Client: The target is a bacterial helix-turn-helix domain-containing protein, and the site mixes greasy side chains with lysines across helices, strands and loops. How can a nanobody cover the nonpolar patches while satisfying the charges and exposed backbone among them?

The target sequence: MKRKMDDERLTYTIEECARLLGIGRNMAYERAKTGEIPVLKIGKRFLVPKRALDKLLEEGKPVASGGP

The starting nanobody, numbered sequentially rather than by an antibody scheme: QVQLVESGGGSVQAGGSLRLSCAASGYTSSIKAMGWFRQAPGKEREGVAALMIAWDFAYYADSVKGRFTVSLDNAKNTVYLQMNSLKPEDTALYYCAASTSQVIGVDDAGEWDYWGQGTQVTVSA

In silico complex, binder last:
Amino acid sequence: MKRKMDDERLTYTIEECARLLGIGRNMAYERAKTGEIPVLKIGKRFLVPKRALDKLLEEGKPVASGGP
Amino acid sequence: QVQLVESGGGSVQAGGSLRLSCAASGYTSSIKAMGWFRQAPGKEREGVAALMIAWDFAYYADSVKGRFTVSLDNAKNTVYLQMNSLKPEDTALYYCAASTSQVIGVDDAGEWDYWGQGTQVTVSA
Repeated sequence: MKRKMDDERLTYTIEECARLLGIGRNMAYERAKTGEIPVLKIGKRFLVPKRALDKLLEEGKPVASGGP
Repeated sequence: QVQLVESGGGSVQAGGSLRLSCAASGYTSSIKAMGWFRQAPGKEREGVAALMIAWDFAYYADSVKGRFTVSLDNAKNTVYLQMNSLKPEDTALYYCAASTSQVIGVDDAGEWDYWGQGTQVTVSA
């Protein structure tokens, strides 16, 4: 059974974002709270805009106090 | 304290275009997002578009995607809503909103901190 690819979505979940960054889910959520990771909320879902995350990774990022 | 003032509303025939403006003043450095909501008579206020300022990312409701564009002029602290291919169902009171939260509830009016007084958009068949 193949996982369904959502190539049309413009967002990642927090878990997907954590995996892409190589960090834990809790750390990804904490960084979202501090504004180090972009997140929006639709209903009760928390989503990370793909283009915003890509922009973060391409521009380099100031290391805020939230990163171990 | 942030104040928001909308302008640009009016009446237009279906298929027409309007451009709304929302000028922000006061402590605008605290604003993390600006967006547009609308409310038609007898309906609940609904999210239309939002801009996450730090990330230059725009969200659109499905009902307006491809027809509406949100943008920001940082020098004037003004957000715009360009509305093209307008339909009678777009008729509503349009509100500008601003949020200071790092987490942006794009479809939840109760999570936005500052609001304008609204500008009426009327689209005739």

Consultant: We can judge each substitution against the parent sequence, meaning the best design so far. Every structure and binding outcome here comes from computation, not experiment.

Client: Take isoleucine 104 to glutamine, in the binder's CDR3. Ile104 forms a backbone-to-backbone hydrogen bond with the target's Lys41.

Consultant: That is a predicted loss, and the candidate has no dependable placement on the target. Glutamine keeps the same backbone groups, so the side chain probably matters too, perhaps by holding the loop in shape.

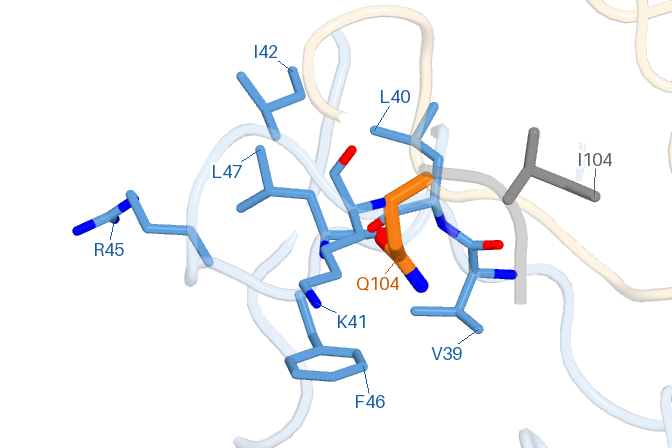
Isoleucine 104 to glutamine, overlaid on the parent's pose near target Val39, Leu40 and Lys41, with the old side chain gray, the new one orange and target residues blue. Throughout, dashed lines are the polar contacts of just the one model drawn; the text follows the consensus of the predictions, so the two can differ.

Client: What about glycine 105 to glutamine? Gly105 only grazes the target's Lys41.

Consultant: Again the prediction is a loss, with the binding position uncertain. A long side chain may be hard to accommodate so near that lysine.

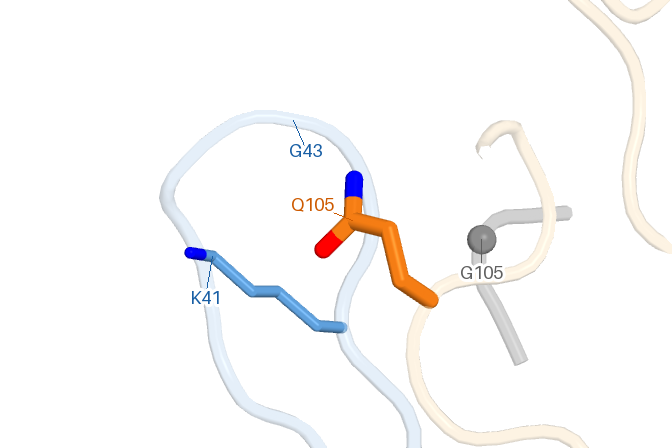
Glycine 105 to glutamine, beside target Lys41 and Gly43.

Client: Suppose we combine phenylalanine 57 to methionine, valine 103 to leucine and valine 106 to tyrosine. On the target, CDR2's Phe57 touches Leu40, Pro49 and Ala52, Val103 touches Val39 and Phe46, and Val106 bonds backbone to backbone with Lys41.

Consultant: Predicted binding is essentially unchanged, so the parent stays. The new contacts are unresolved, and the three effects could be small or could cancel.

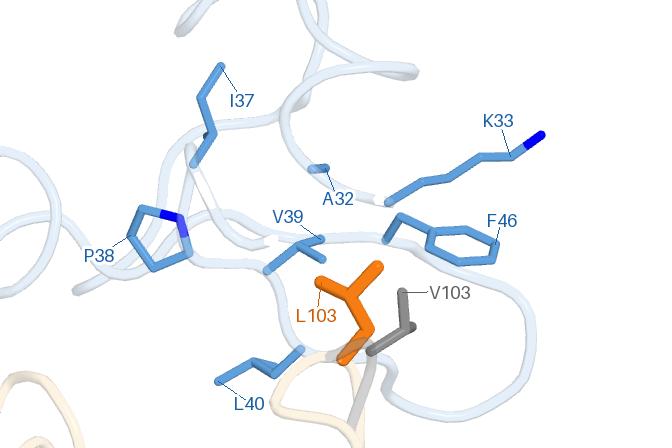
Valine 103 to leucine, overlaid on the parent's pose near target Val39 and Phe46.

Client: And glutamine 102 to lysine? Gln102 lies against the target's Lys33, Thr34 and Gly35.

Consultant: The prediction shows neither gain nor loss, and the substitution is not kept. One might expect repulsion from the target's Lys33, but no penalty emerges, and the pose is too uncertain to say why.

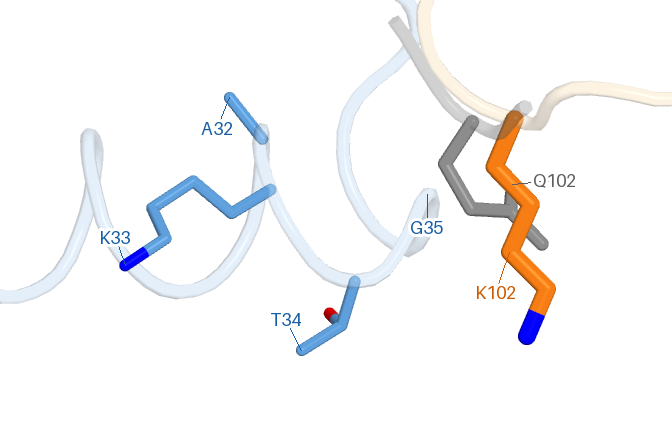
Glutamine 102 to lysine, near target Lys33, Thr34 and Gly35.

Client: How does glycine 105 to alanine fare, at that glancing contact with the target's Lys41?

Consultant: It brings a predicted gain and becomes the parent sequence. Ala105 rests against Lys41, and the binder's Ile104 adds a backbone hydrogen bond to the target's Val39, although the binder's Glu111 loses its salt bridge to Lys41. A methyl group probably fills a small gap and restricts the loop's flexibility, helping it pair with the target strand.

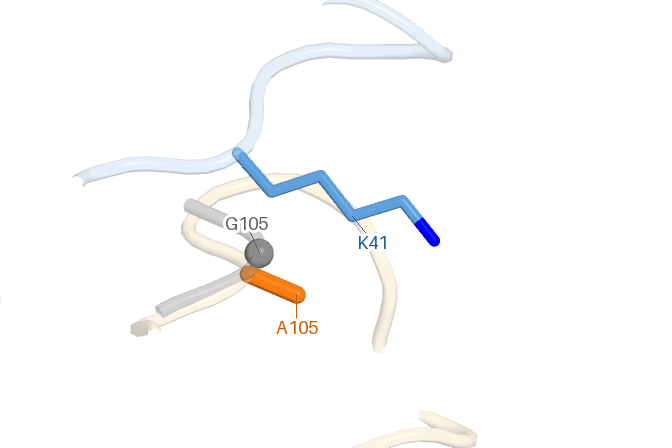
Glycine 105 to alanine, beside target Lys41.

Client: Then consider alanine 105 to lysine, where Ala105 leans on the target's Lys41.

Consultant: A loss is predicted, with no clear binding arrangement. Like charges may repel, but neutral glutamine also fares poorly here, so excess length is the likelier shared cause.

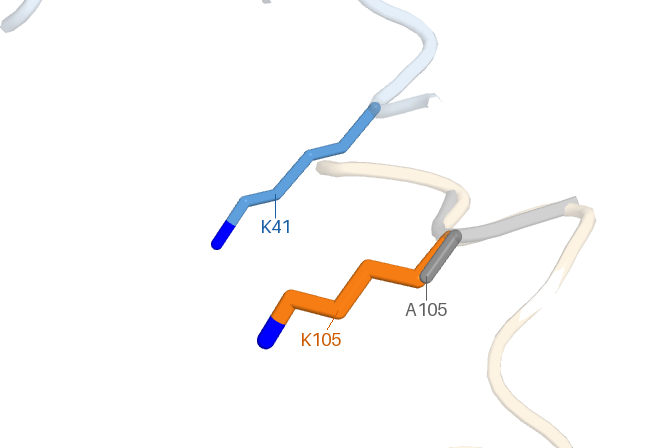
Alanine 105 to lysine, beside target Lys41.

Client: What happens with valine 103 to proline? Val103 contacts the target's Val39 and Phe46.

Consultant: The predicted loss is large, and the model cannot place the binder reliably. Proline's ring constrains the backbone, which could distort the loop just before it pairs with the target strand.

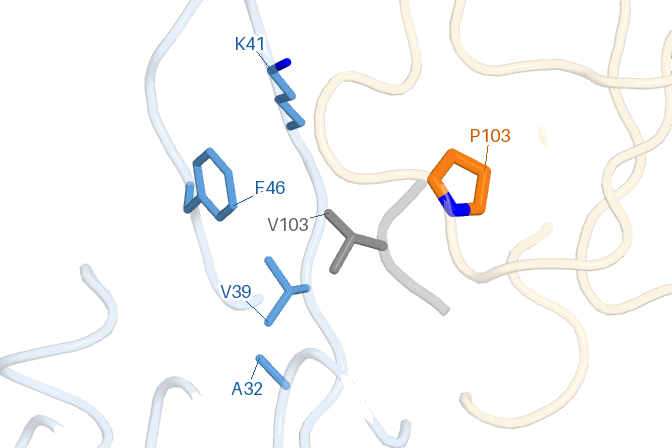
Valine 103 to proline, overlaid on the parent's pose near target Val39 and Phe46.

Client: Take alanine 54 to glutamate, phenylalanine 57 to tyrosine and glutamate 111 to histidine together. In this parent, Phe57 touches the target's Pro49, while Ala54 and Glu111 have no lasting contact.

Consultant: Together they give a predicted loss. Glu54 brushes the target's Lys55, Tyr57 reaches its Leu10, Thr11, Leu40 and Pro49, and His111 makes no stable contact. The broader contact doesn't explain the loss, and no single substitution can be blamed.

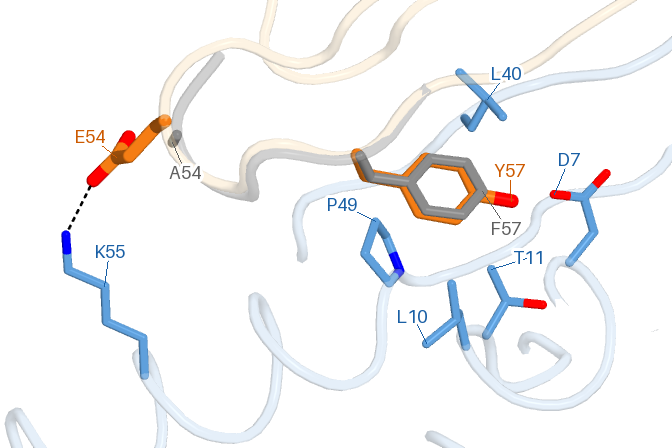
Phenylalanine 57 to tyrosine and alanine 54 to glutamate, with the parent overlaid on the new pose near target Leu10, Thr11, Leu40, Pro49 and Lys55.

Client: What of aspartate 107 to histidine? Asp107 sits against the target's Ile42 and hydrogen-bonds to the backbone of its Gly43.

Consultant: This candidate suffers a large predicted loss and has no trustworthy pose. A compact carboxylate is a good acceptor for a backbone NH, and histidine's ring may not reproduce that geometry.

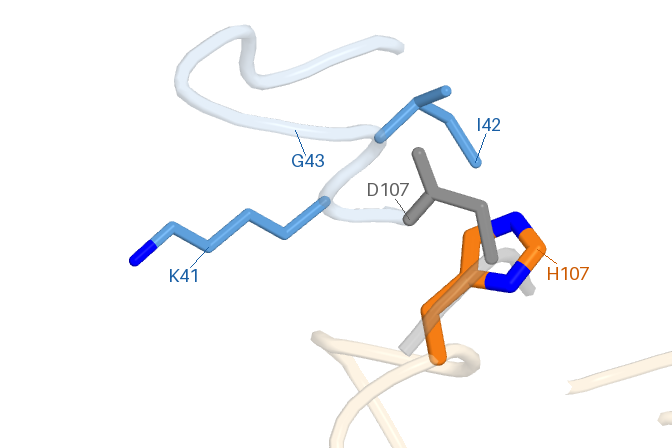
Aspartate 107 to histidine, near target Ile42 and Gly43.

Client: And aspartate 107 to tryptophan, replacing those same contacts with the target's Ile42 and Gly43?

Consultant: Another large loss is predicted, again without a settled placement. Tryptophan offers more nonpolar surface, but it is bulky and its side chain cannot stand in as that acceptor.

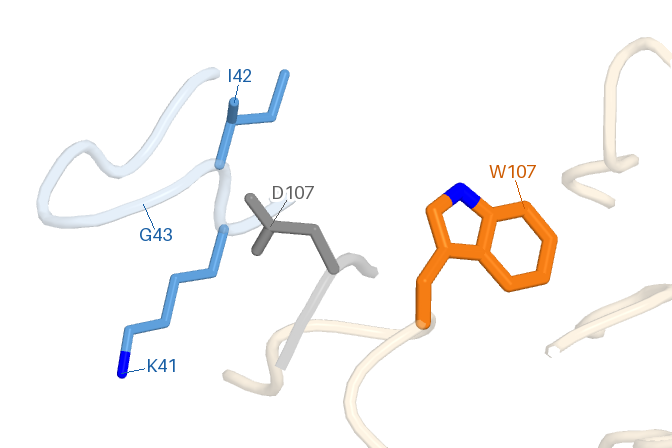
Aspartate 107 to tryptophan, near target Ile42 and Gly43.

Client: How about isoleucine 104 to tryptophan? Ile104 now touches the target's Leu40 and forms backbone bonds with its Val39 and Lys41.

Consultant: That comes out as a predicted loss, with the contacts undetermined. Since both glutamine and tryptophan fall short, isoleucine's branched shape, which favors an extended backbone, may matter beyond its greasiness.

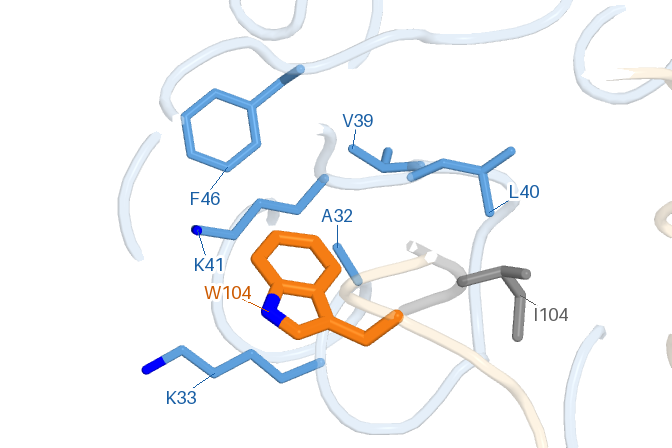
Isoleucine 104 to tryptophan, near target Val39, Leu40 and Lys41.

Client: Consider alanine 54 to threonine, valine 103 to threonine and aspartate 107 to leucine. Ala54 has no regular partner, Val103 meets the target's Val39 and Phe46, and Asp107 engages its Ile42 and Gly43.

Consultant: The trio produces a large predicted loss and no convincing complex. Removing Asp107 could be enough, given the other substitutions there, but a hydroxyl at 103 may also suit its nonpolar neighbors poorly. The effects aren't separable.

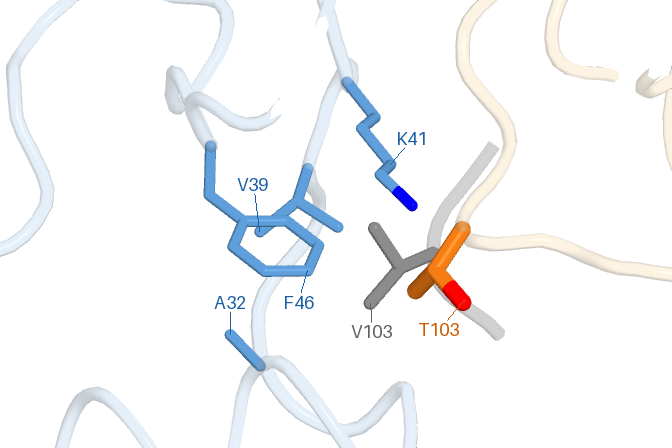
Valine 103 to threonine, near target Val39 and Phe46.

Client: What does valine 103 to isoleucine do? Val103 still lies on the target's Val39 and Phe46.

Consultant: It yields a predicted gain and is carried forward as the parent sequence. Ile103 keeps both contacts and extends to the target's Ala32 and Lys33. It likely preserves valine's branching next to the backbone while its extra carbon fills space toward the helix.

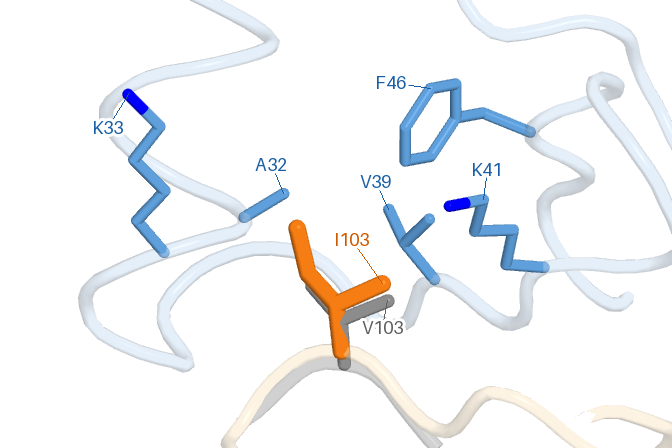
Valine 103 to isoleucine, among target Ala32, Lys33, Val39 and Phe46.

Client: Now take tryptophan 55 to phenylalanine, serine 101 to asparagine and glutamine 102 to alanine. On the target, Trp55 touches Pro38, Ala52 and Val63, Gln102 touches Lys33, Thr34 and Gly35, and Ser101 has no consistent partner.

Consultant: The result is a predicted gain, so all three enter the parent sequence. Phe55 contacts the target's Ile37, Pro38, Ala52 and Leu56, Ala102 retains only Lys33, and Asn101 makes no steady contact. The binder's Asp56 also picks up the target's Lys55, and Phe57 adds its Arg51 and Ala52. The smaller ring may let CDR2 settle closer to the helix, though the credit belongs to the set.

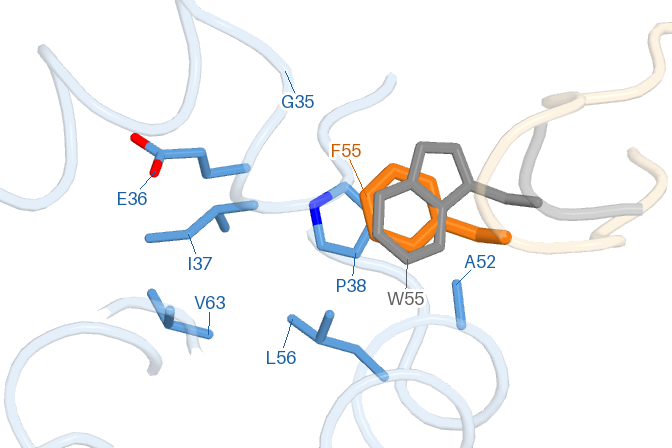
Tryptophan 55 to phenylalanine, near target Ile37, Pro38, Ala52, Leu56 and Val63.

Client: And methionine 34 to phenylalanine, in CDR1? The binder's Met34 has no persistent contact with the target.

Consultant: Predicted binding stays level, and the parent is retained. Phe34 also stays clear of the interface. The binder's Phe55 loses the target's Leu56 and Asp56 loses its Lys55, suggesting that those contacts are not individually decisive.

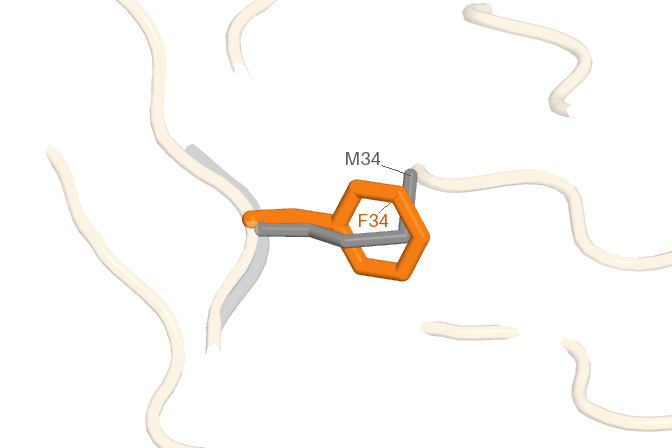
Methionine 34 to phenylalanine, with no target residue near enough to draw.

Client: What about phenylalanine 57 to tyrosine alone? Phe57 now touches the target's Pro49, Arg51 and Ala52.

Consultant: No real change is predicted, so phenylalanine remains. Tyr57 touches the same three residues, and its hydroxyl appears to add little. That hints that the other substitutions caused the loss in the earlier tyrosine combination, although that parent differs.

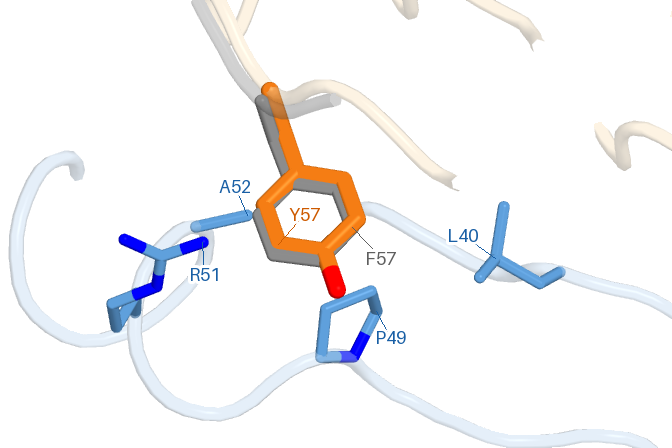
Phenylalanine 57 to tyrosine, near target Pro49, Arg51 and Ala52.

Client: Which design comes out best overall?

Consultant: The one carrying Phe55, Asn101, Ala102, Ile103 and Ala105. It shows a large predicted gain over the start, with moderate confidence in its modelled interface.

Its sequence: QVQLVESGGGSVQAGGSLRLSCAASGYTSSIKAMGWFRQAPGKEREGVAALMIAFDFAYYADSVKGRFTVSLDNAKNTVYLQMNSLKPEDTALYYCAASTNAIIAVDDAGEWDYWGQGTQVTVSA

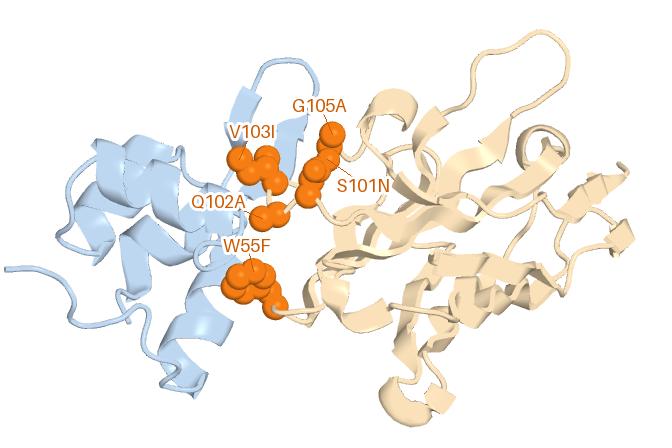
The whole final complex, with the target pale blue, the binder pale orange and the side chains that differ from the start as orange spheres.

Client: So what does this target want from a binder?

Consultant: The predictions favor a CDR3 that pairs with the target's strand, using backbone hydrogen bonds from binder positions 104 and 106 to Val39 and Lys41. They favor branched, nonpolar isoleucine at 104 and also at 103, over the target's Ala32, Val39 and Phe46. Position 105 does best with a small alanine against the target's Lys41, and 107 with aspartate bonding to its Gly43 backbone.

In CDR2, they favor aromatic rings at 55 and 57, covering the target's Ile37, Pro38, Pro49 and Ala52. The binder's Met52 and Tyr59 add cover around the target's Leu40, though neither is varied here. The predictions weigh against proline at 103, glutamine or tryptophan at 104, long side chains at 105 and, most consistently, giving up Asp107.